The target is the hydrogenase maturation factor HypA from Planctomycetota, a member of a protein family that helps deliver nickel to hydrogenases. The site considered here combines an exposed beta strand, parts of the helix beside it, and loops that carry both hydrophobic and charged side chains.

Target sequence: MHETSLVRSLVRQVDQIATDHDANADAVQDITIEIGPLSGVEPELVRMAYDQLCYQEPRPPATLTIELSSLQVRCLDCESDTELQDFMFRCGQCHSGRVRVISGDEFRLLSITFEEGATLA

The starting design is a minibinder of 94 residues: NSKKRRIEPNIPIPKESELFKELVIVLSNANELSNEEVQEAIDEFLENIGSFTEFEVRFMVKYVKYILKKLKFSPELEKIIKDFLKKLEEYLAQ

Here is the predicted structure of the unmutated complex.
């Protein structure tokens, strides 16, 4: 249910962007999104919800590509960046817990591709 | 003669809450916070638990089990975190 709501939000964004660029939503061919490990969003469930939504629609489905981001933090004490493997939010250099997330919390629409010239007929 | 055009908006897809991320970070640093601060973050998550998906709650269960295995906590803090785990598991059992 939650993933269905997220996917409908994604499709609404995609349709709005296509409209803003004078294209029909049916012309959208490729959608690329980014999911981080700290996003609270499960990629497999997003895939399943997207596929289910597309099965219910009368239009050709756009291909959904999901890119996974890594969890990265910047130390506020030593300014080093650390890629975290285990959700332990500490600098890998000085071991300070004073870090901020710089990557890995994403749930983002990265890109869409659509056919140019696919206009309202 | 159609051509493909690529647009890169690079924008967030709307979702409901940041409390999930906030609690994960609090728990990872729980030994550097007061027990009251940890309890408050847990309570806020639980007060809003109905707004999370089953999968978000299951991720939190896995994460809490992981930090209980990986980190050492004072007896009082360990009890706070174990009580949280129990509440999460009870919620999922409904």

All structures and outcomes here are computed, so each verdict reflects a modelled interface and not a laboratory measurement. Each candidate is made from the best design so far, called the parent, and is compared with it. Changes are always in the binder, and they carry forward only when a candidate becomes the new parent.

Problem: What happens when Arg6Lys in the binder's first strand, Pro12Ile in its second strand and Glu16Met in the following loop are made together?

Solution: The trio is predicted to strengthen binding greatly. Glu16 has no stable partner, whereas Met16 lies against target Leu38, Ser39 and Gly40 and forms a backbone hydrogen bond with target Asp105. Ile12 trades proline's backbone bond to target Gln13 for packing against target Glu106 and Arg108. Lys6 loses arginine's hydrogen bond to target Ser111 but touches both it and Thr113. Added hydrophobic contact and a more regular strand may both help, though no single change can take the credit. This candidate becomes the parent.

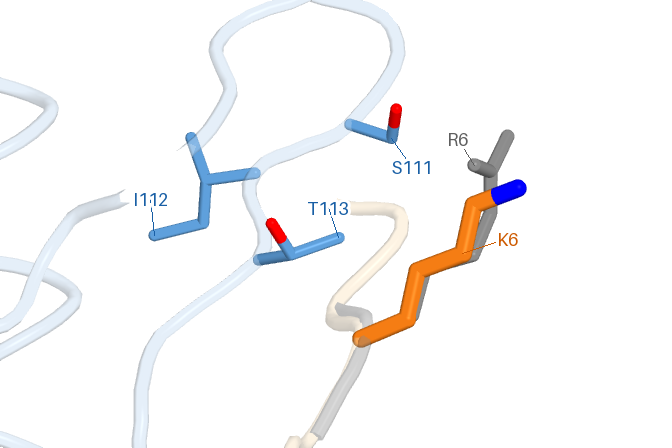
Arg6Lys is shown with the old side chain in gray, the new one in orange, and target Ser111, Ile112 and Thr113 in blue. In every panel, a dashed line is a polar contact in that particular model; some don't hold up in repeat predictions, and the text doesn't count them.

Problem: Val24Ile adds one carbon in the first helix. Does it matter?

Solution: Predicted binding is essentially unchanged. Both side chains rest against target Phe89, and the extra carbon finds no new partner. The parent stays.

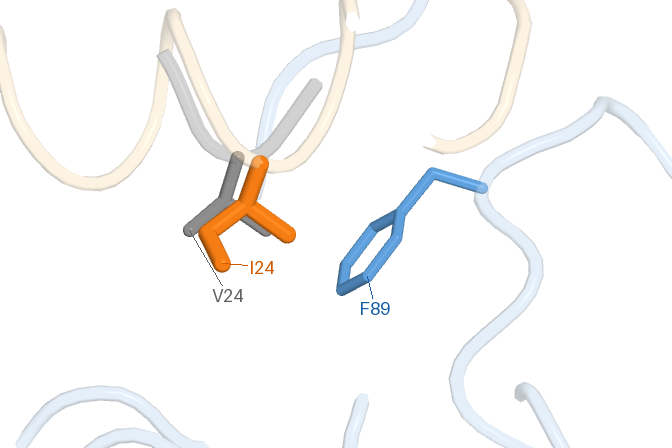
Val24Ile is shown beside target Phe89.

Problem: How does a candidate fare with Ser2Glu near the N-terminus, Glu32Lys in the first helix and Lys62Arg in the third?

Solution: It is predicted to bind about as well as the parent, which stays. Glu2 sits near the like charge of target Glu115, as Lys32 does with target Arg90, although Lys32 also gains a hydrogen bond to the backbone of target His95. Arg62 preserves the salt bridge to target Glu42. These effects may be small, or they may cancel.

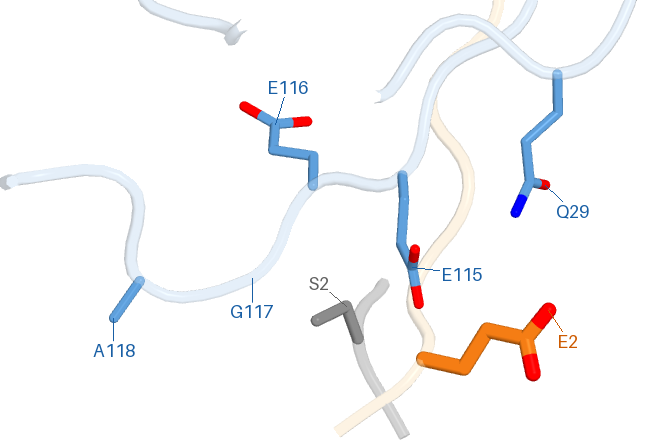
Ser2Glu is shown with target Gln29, Glu115 and Glu116.

Problem: What follows from Asn29Ile, which swaps an amide for a hydrocarbon in the first helix?

Solution: The change is predicted to weaken binding greatly and is dropped. Asn29 hydrogen-bonds to target Arg90 and the backbone of target Phe89. Isoleucine's side chain can do neither and touches target Gly97 instead, which probably explains the cost. Farther away, binder Pro14 and Met16 lose backbone bonds to the target.

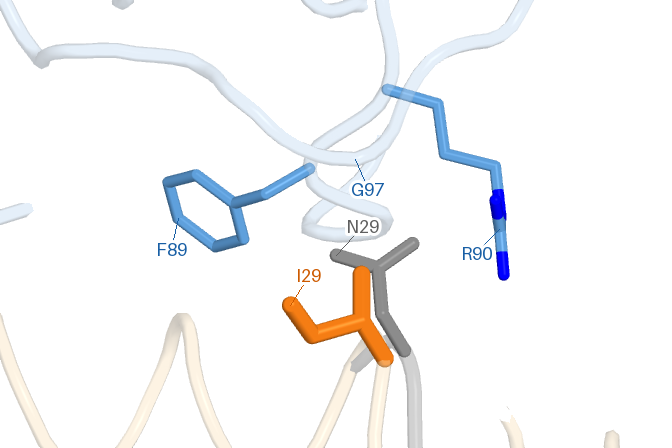
Asn29Ile is shown with target Phe89, Arg90 and Gly97.

Problem: Arg5Lys exchanges one positive side chain for another in the first strand. What is the effect?

Solution: Modelled binding holds steady, and the parent is retained. Lysine gives up packing against target His21 and Glu116 but keeps the salt bridge to Glu116 and the backbone bond to target Phe114. Charge and backbone pairing seem sufficient here.

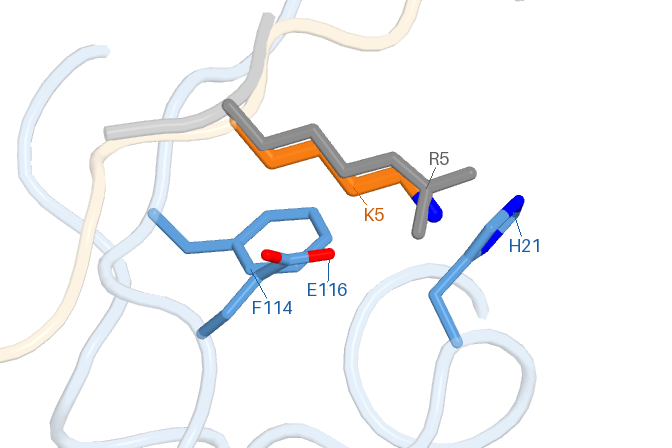
Arg5Lys is shown with target His21, Phe114 and Glu116.

Problem: What comes of combining Ile12His in the second strand, Ser28Glu in the first helix and Tyr66Glu in the third?

Solution: Together they are predicted to weaken binding sharply, and none is kept. In the parent, Ile12 lies against target Glu106 and Arg108, while Ser28 and Tyr66 pack against the target's Phe87–Phe89 loop and hydrogen-bond to its backbone. Two new negative charges beside that hydrophobic loop could be costly. However, the candidate cannot be placed reliably on the target, so its contacts and the responsible change are unknown.

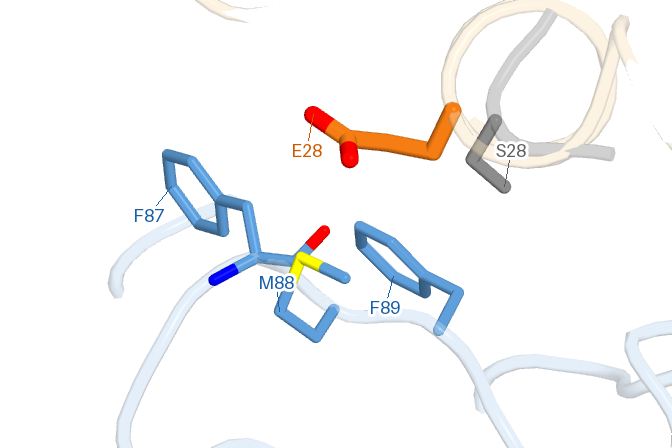
Ser28Glu is shown with target Phe87, Met88 and Phe89.

Problem: Ile25Trp puts a large aromatic ring on the first helix. How does the design respond?

Solution: Tryptophan is predicted to weaken binding greatly, so isoleucine stays. Ile25 nestles against target Phe89 and Val99. The candidate has no dependable bound structure, but a reasonable inference is that the ring does not fit this space.

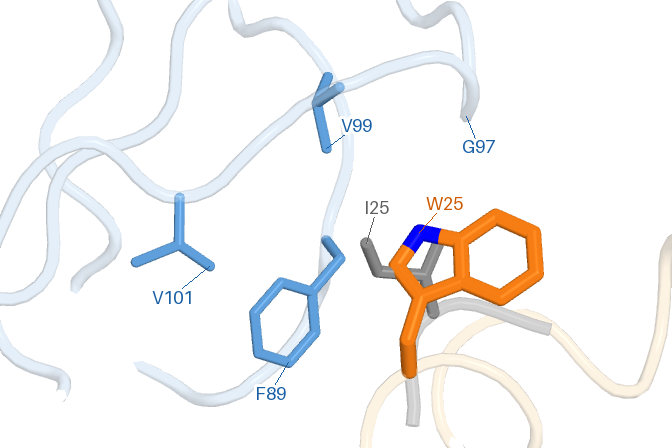
Ile25Trp is shown with target Phe89, Gly97, Val99 and Val101.

Problem: What does Ser28Leu do by itself in the same helix?

Solution: It is predicted to weaken binding by a wide margin and is discarded. Ser28 fits against target Met88 and Phe89 and hydrogen-bonds to the latter's backbone. As in the candidate containing Glu28, the new binding geometry is uncertain. Both results are consistent with a need for a small hydroxyl side chain, even among hydrophobic neighbours.

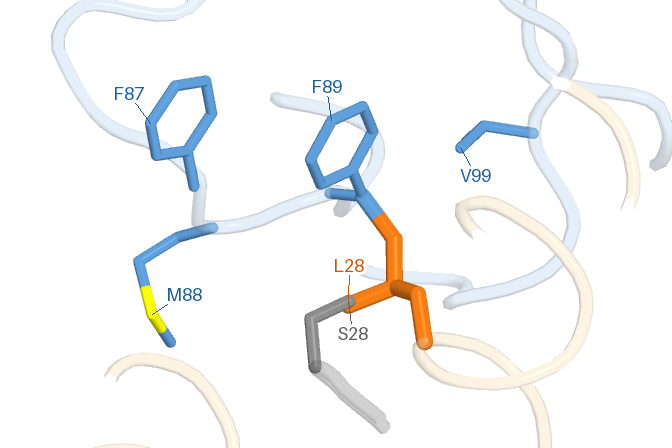
Ser28Leu is shown with target Phe87, Met88, Phe89 and Val99.

Problem: Glu8Ser removes a charge from the loop between the binder's strands. Where does that leave the candidate?

Solution: It is level with the parent in predicted binding and is not adopted. Either residue only grazes target Leu110 and Ser111. Binder Pro14 and Met16 lose the same backbone bonds as with Asn29Ile, suggesting that those losses alone do not explain that earlier result.

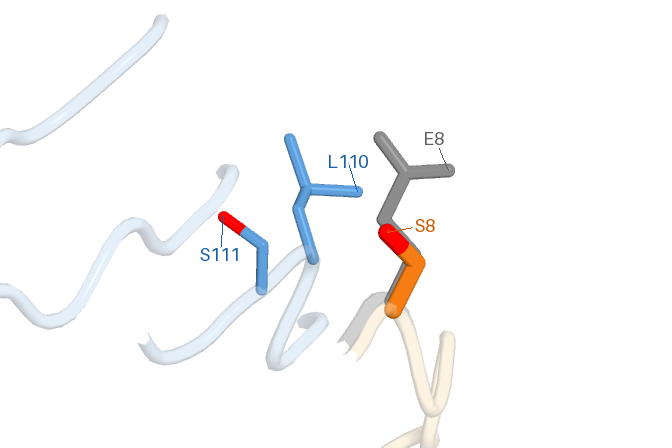
Glu8Ser is shown near target Leu110 and Ser111.

Problem: How does Lys15Arg, in the second strand, compare with the parent?

Solution: No real difference in binding is predicted, and lysine stays. Both long, positive side chains lie along target Glu106 and form a salt bridge with it.

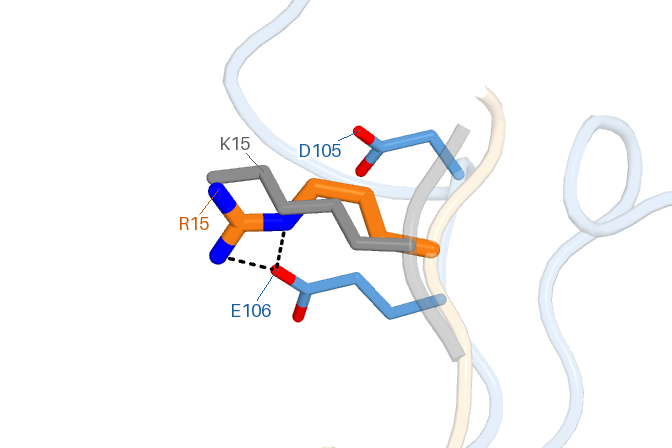
Lys15Arg is shown with target Asp105 and Glu106.

Problem: Ile25Met offers the first helix a flexible, unbranched hydrophobic side chain. What happens?

Solution: This change is predicted to weaken binding greatly and is set aside. Whether methionine keeps isoleucine's contacts with target Phe89 and Val99 is unclear, because the complex is not modelled reliably. Since methionine and tryptophan both fare badly, isoleucine's compact, branched shape probably matters beyond hydrophobicity alone.

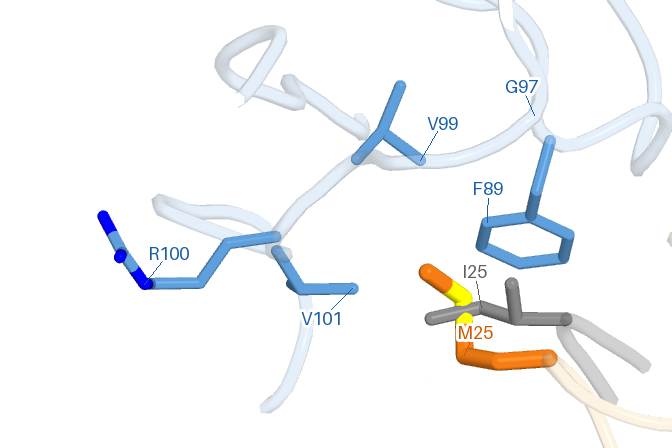
Ile25Met is shown with target Phe89, Val99 and Val101.

Problem: What if the second strand takes an aromatic residue, through Lys15Tyr?

Solution: Tyrosine is predicted to weaken binding severely, so the parent stands. The salt bridge and packing with target Glu106 vanish, and the ring merely brushes target Ser39. Neighbouring binder residues Ile13 and Pro14 also lose contacts. Given that arginine is tolerated, positive charge looks like the important property.

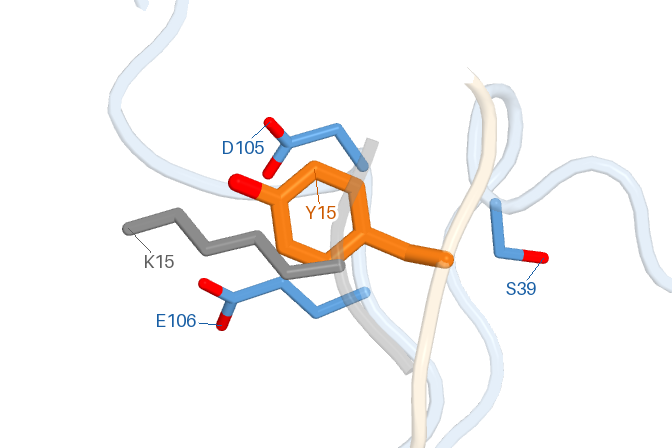
Lys15Tyr is shown with target Ser39, Asp105 and Glu106.

Problem: What results from Ile11Thr in the second strand, with Phe59Val and Lys62Arg in the third helix?

Solution: The combination is predicted to weaken binding and is not carried forward. Thr11 keeps the backbone bond to target Leu109 and adds a hydrogen bond to target Gln13. Val59 touches target Gly40, whereas phenylalanine reaches target Leu38. Arg62 bonds to the Gly40 backbone in place of the salt bridge to target Glu42. Losing the ring or the bridge may outweigh the new bonds, but neither is tested alone.

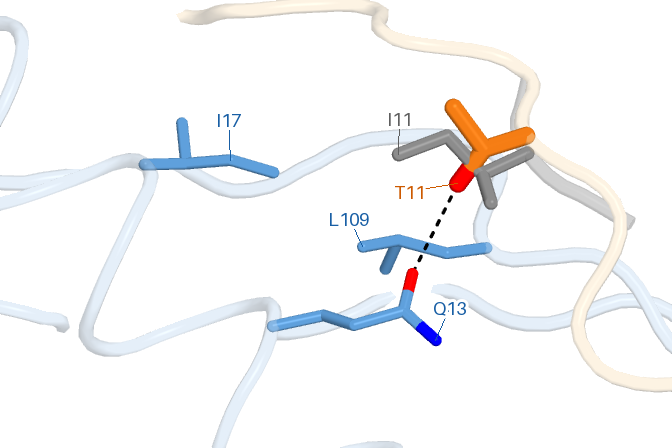
Ile11Thr is shown with target Gln13, Ile17 and Leu109.

Problem: Glu54Ile replaces an acid with a hydrophobic residue in the third helix. What is the outcome?

Solution: Isoleucine is predicted to strengthen binding. It loses glutamate's hydrogen bond to target His2 but still rests against that residue. Nearby, binder Arg58 gains a salt bridge to target Glu3, and binder Phe59 gains contact with target Gly40. Removing the negative charge may free Arg58 to pair with the target. This candidate becomes the parent.

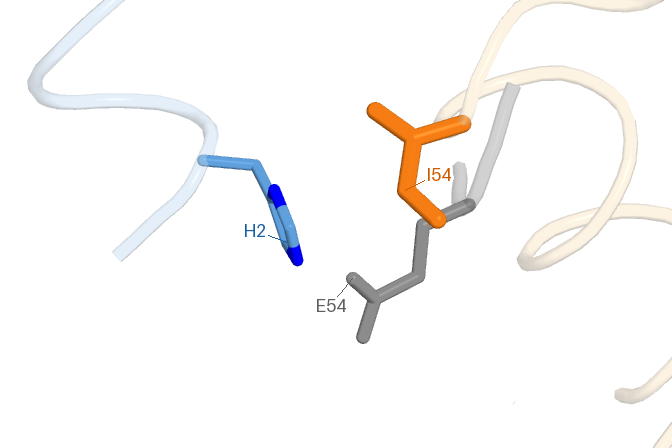
Glu54Ile is shown beside target His2.

Problem: One position along, what does Phe55Ser do?

Solution: It is predicted to weaken binding greatly, and phenylalanine is kept. The ring spans target His2, Glu3, Leu6, Gly40 and Val41, whereas serine scarcely reaches the surface. The change probably leaves this patch uncovered, and binder Met16 also loses contact with target Leu38.

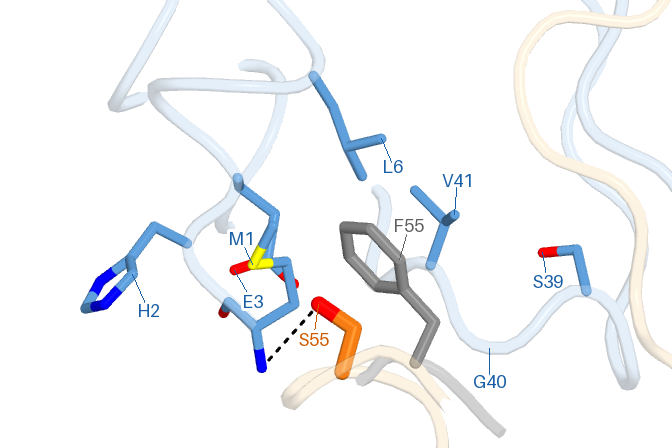
Phe55Ser is shown with target His2, Glu3, Leu6, Gly40 and Val41.

Problem: Pro14Leu removes a rigid ring from the second strand. How does the candidate fare?

Solution: The change is predicted to strengthen binding. Leucine keeps proline's packing and backbone bond with target Phe107 and loses target Leu6, so its own contacts do not explain the gain. Along the strand, however, the backbone of binder Asn10 regains bonds to target Arg108 and Leu110, while binder Ile13 trades contact with target Leu10 for Arg108. Without proline, the strand may pair more evenly. This candidate becomes the parent.

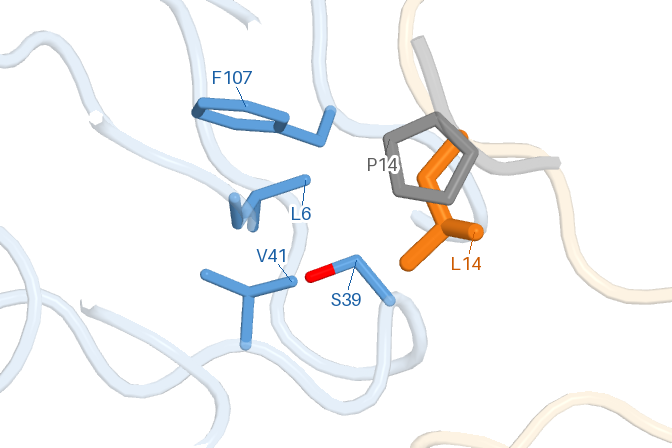
Pro14Leu is shown with target Leu6, Ser39, Val41 and Phe107.

Problem: Ile13Val trims one carbon from the adjacent strand residue. What difference does it make?

Solution: Predicted binding stays about the same, so the parent remains. Valine no longer reaches target Leu109 but keeps the backbone bond to target Phe107 and the packing against Phe107 and Arg108, which appear to be enough.

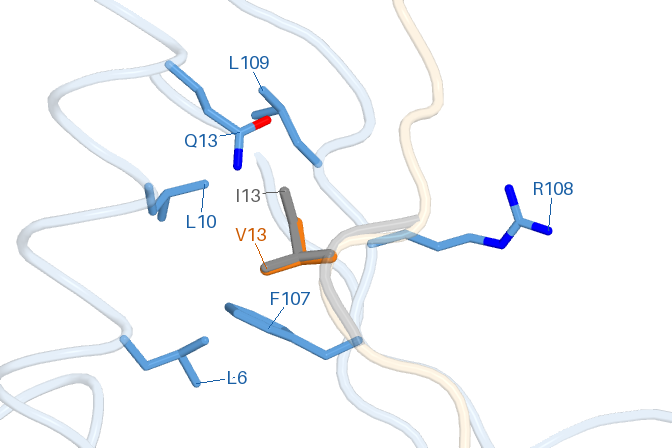
Ile13Val is shown with target Phe107, Arg108 and Leu109.

The best design overall carries Arg6Lys, Pro12Ile, Pro14Leu, Glu16Met and Glu54Ile, and it is predicted to bind far more strongly than the starting design.

Its sequence: NSKKRKIEPNIIILKMSELFKELVIVLSNANELSNEEVQEAIDEFLENIGSFTIFEVRFMVKYVKYILKKLKFSPELEKIIKDFLKKLEEYLAQ

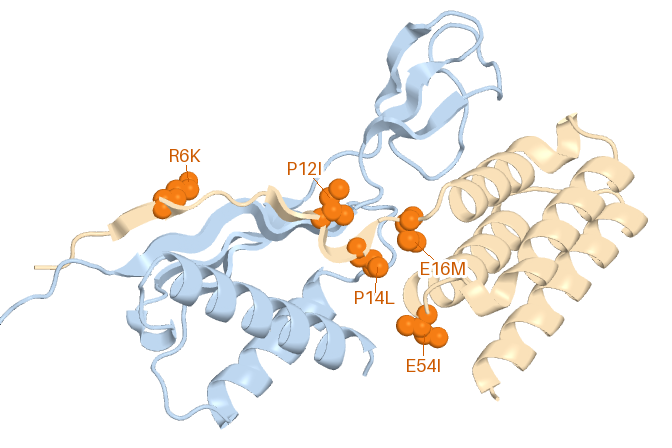
The whole final complex is shown with the target in pale blue, the binder in pale orange, and side chains that differ from the start as orange spheres.

Against this target, the predictions favor a binder whose strands pair backbone to backbone along target Asp105 to Glu116. They prefer leucine to proline at binder position 14, accept isoleucine or valine at 13, and call for a positive side chain at 15, facing target Glu106. Binder Lys6, Ile12 and Met16 are supported only as a group.

Around target Phe89, the predictions favor a close fit from the binder's first helix: branched Ile25, small hydroxyl-bearing Ser28 and hydrogen-bonding Asn29. Near the target's N-terminus, they favor aromatic Phe55 in the binder and isoleucine over glutamate at 54. The substitutions tried at binder positions 5, 8 and 24 make little difference. The changes to avoid, on this computed evidence, are a bulky or unbranched residue at 25, a larger one at 28, and the loss of the polar group at 29, the charge at 15 or the ring at 55.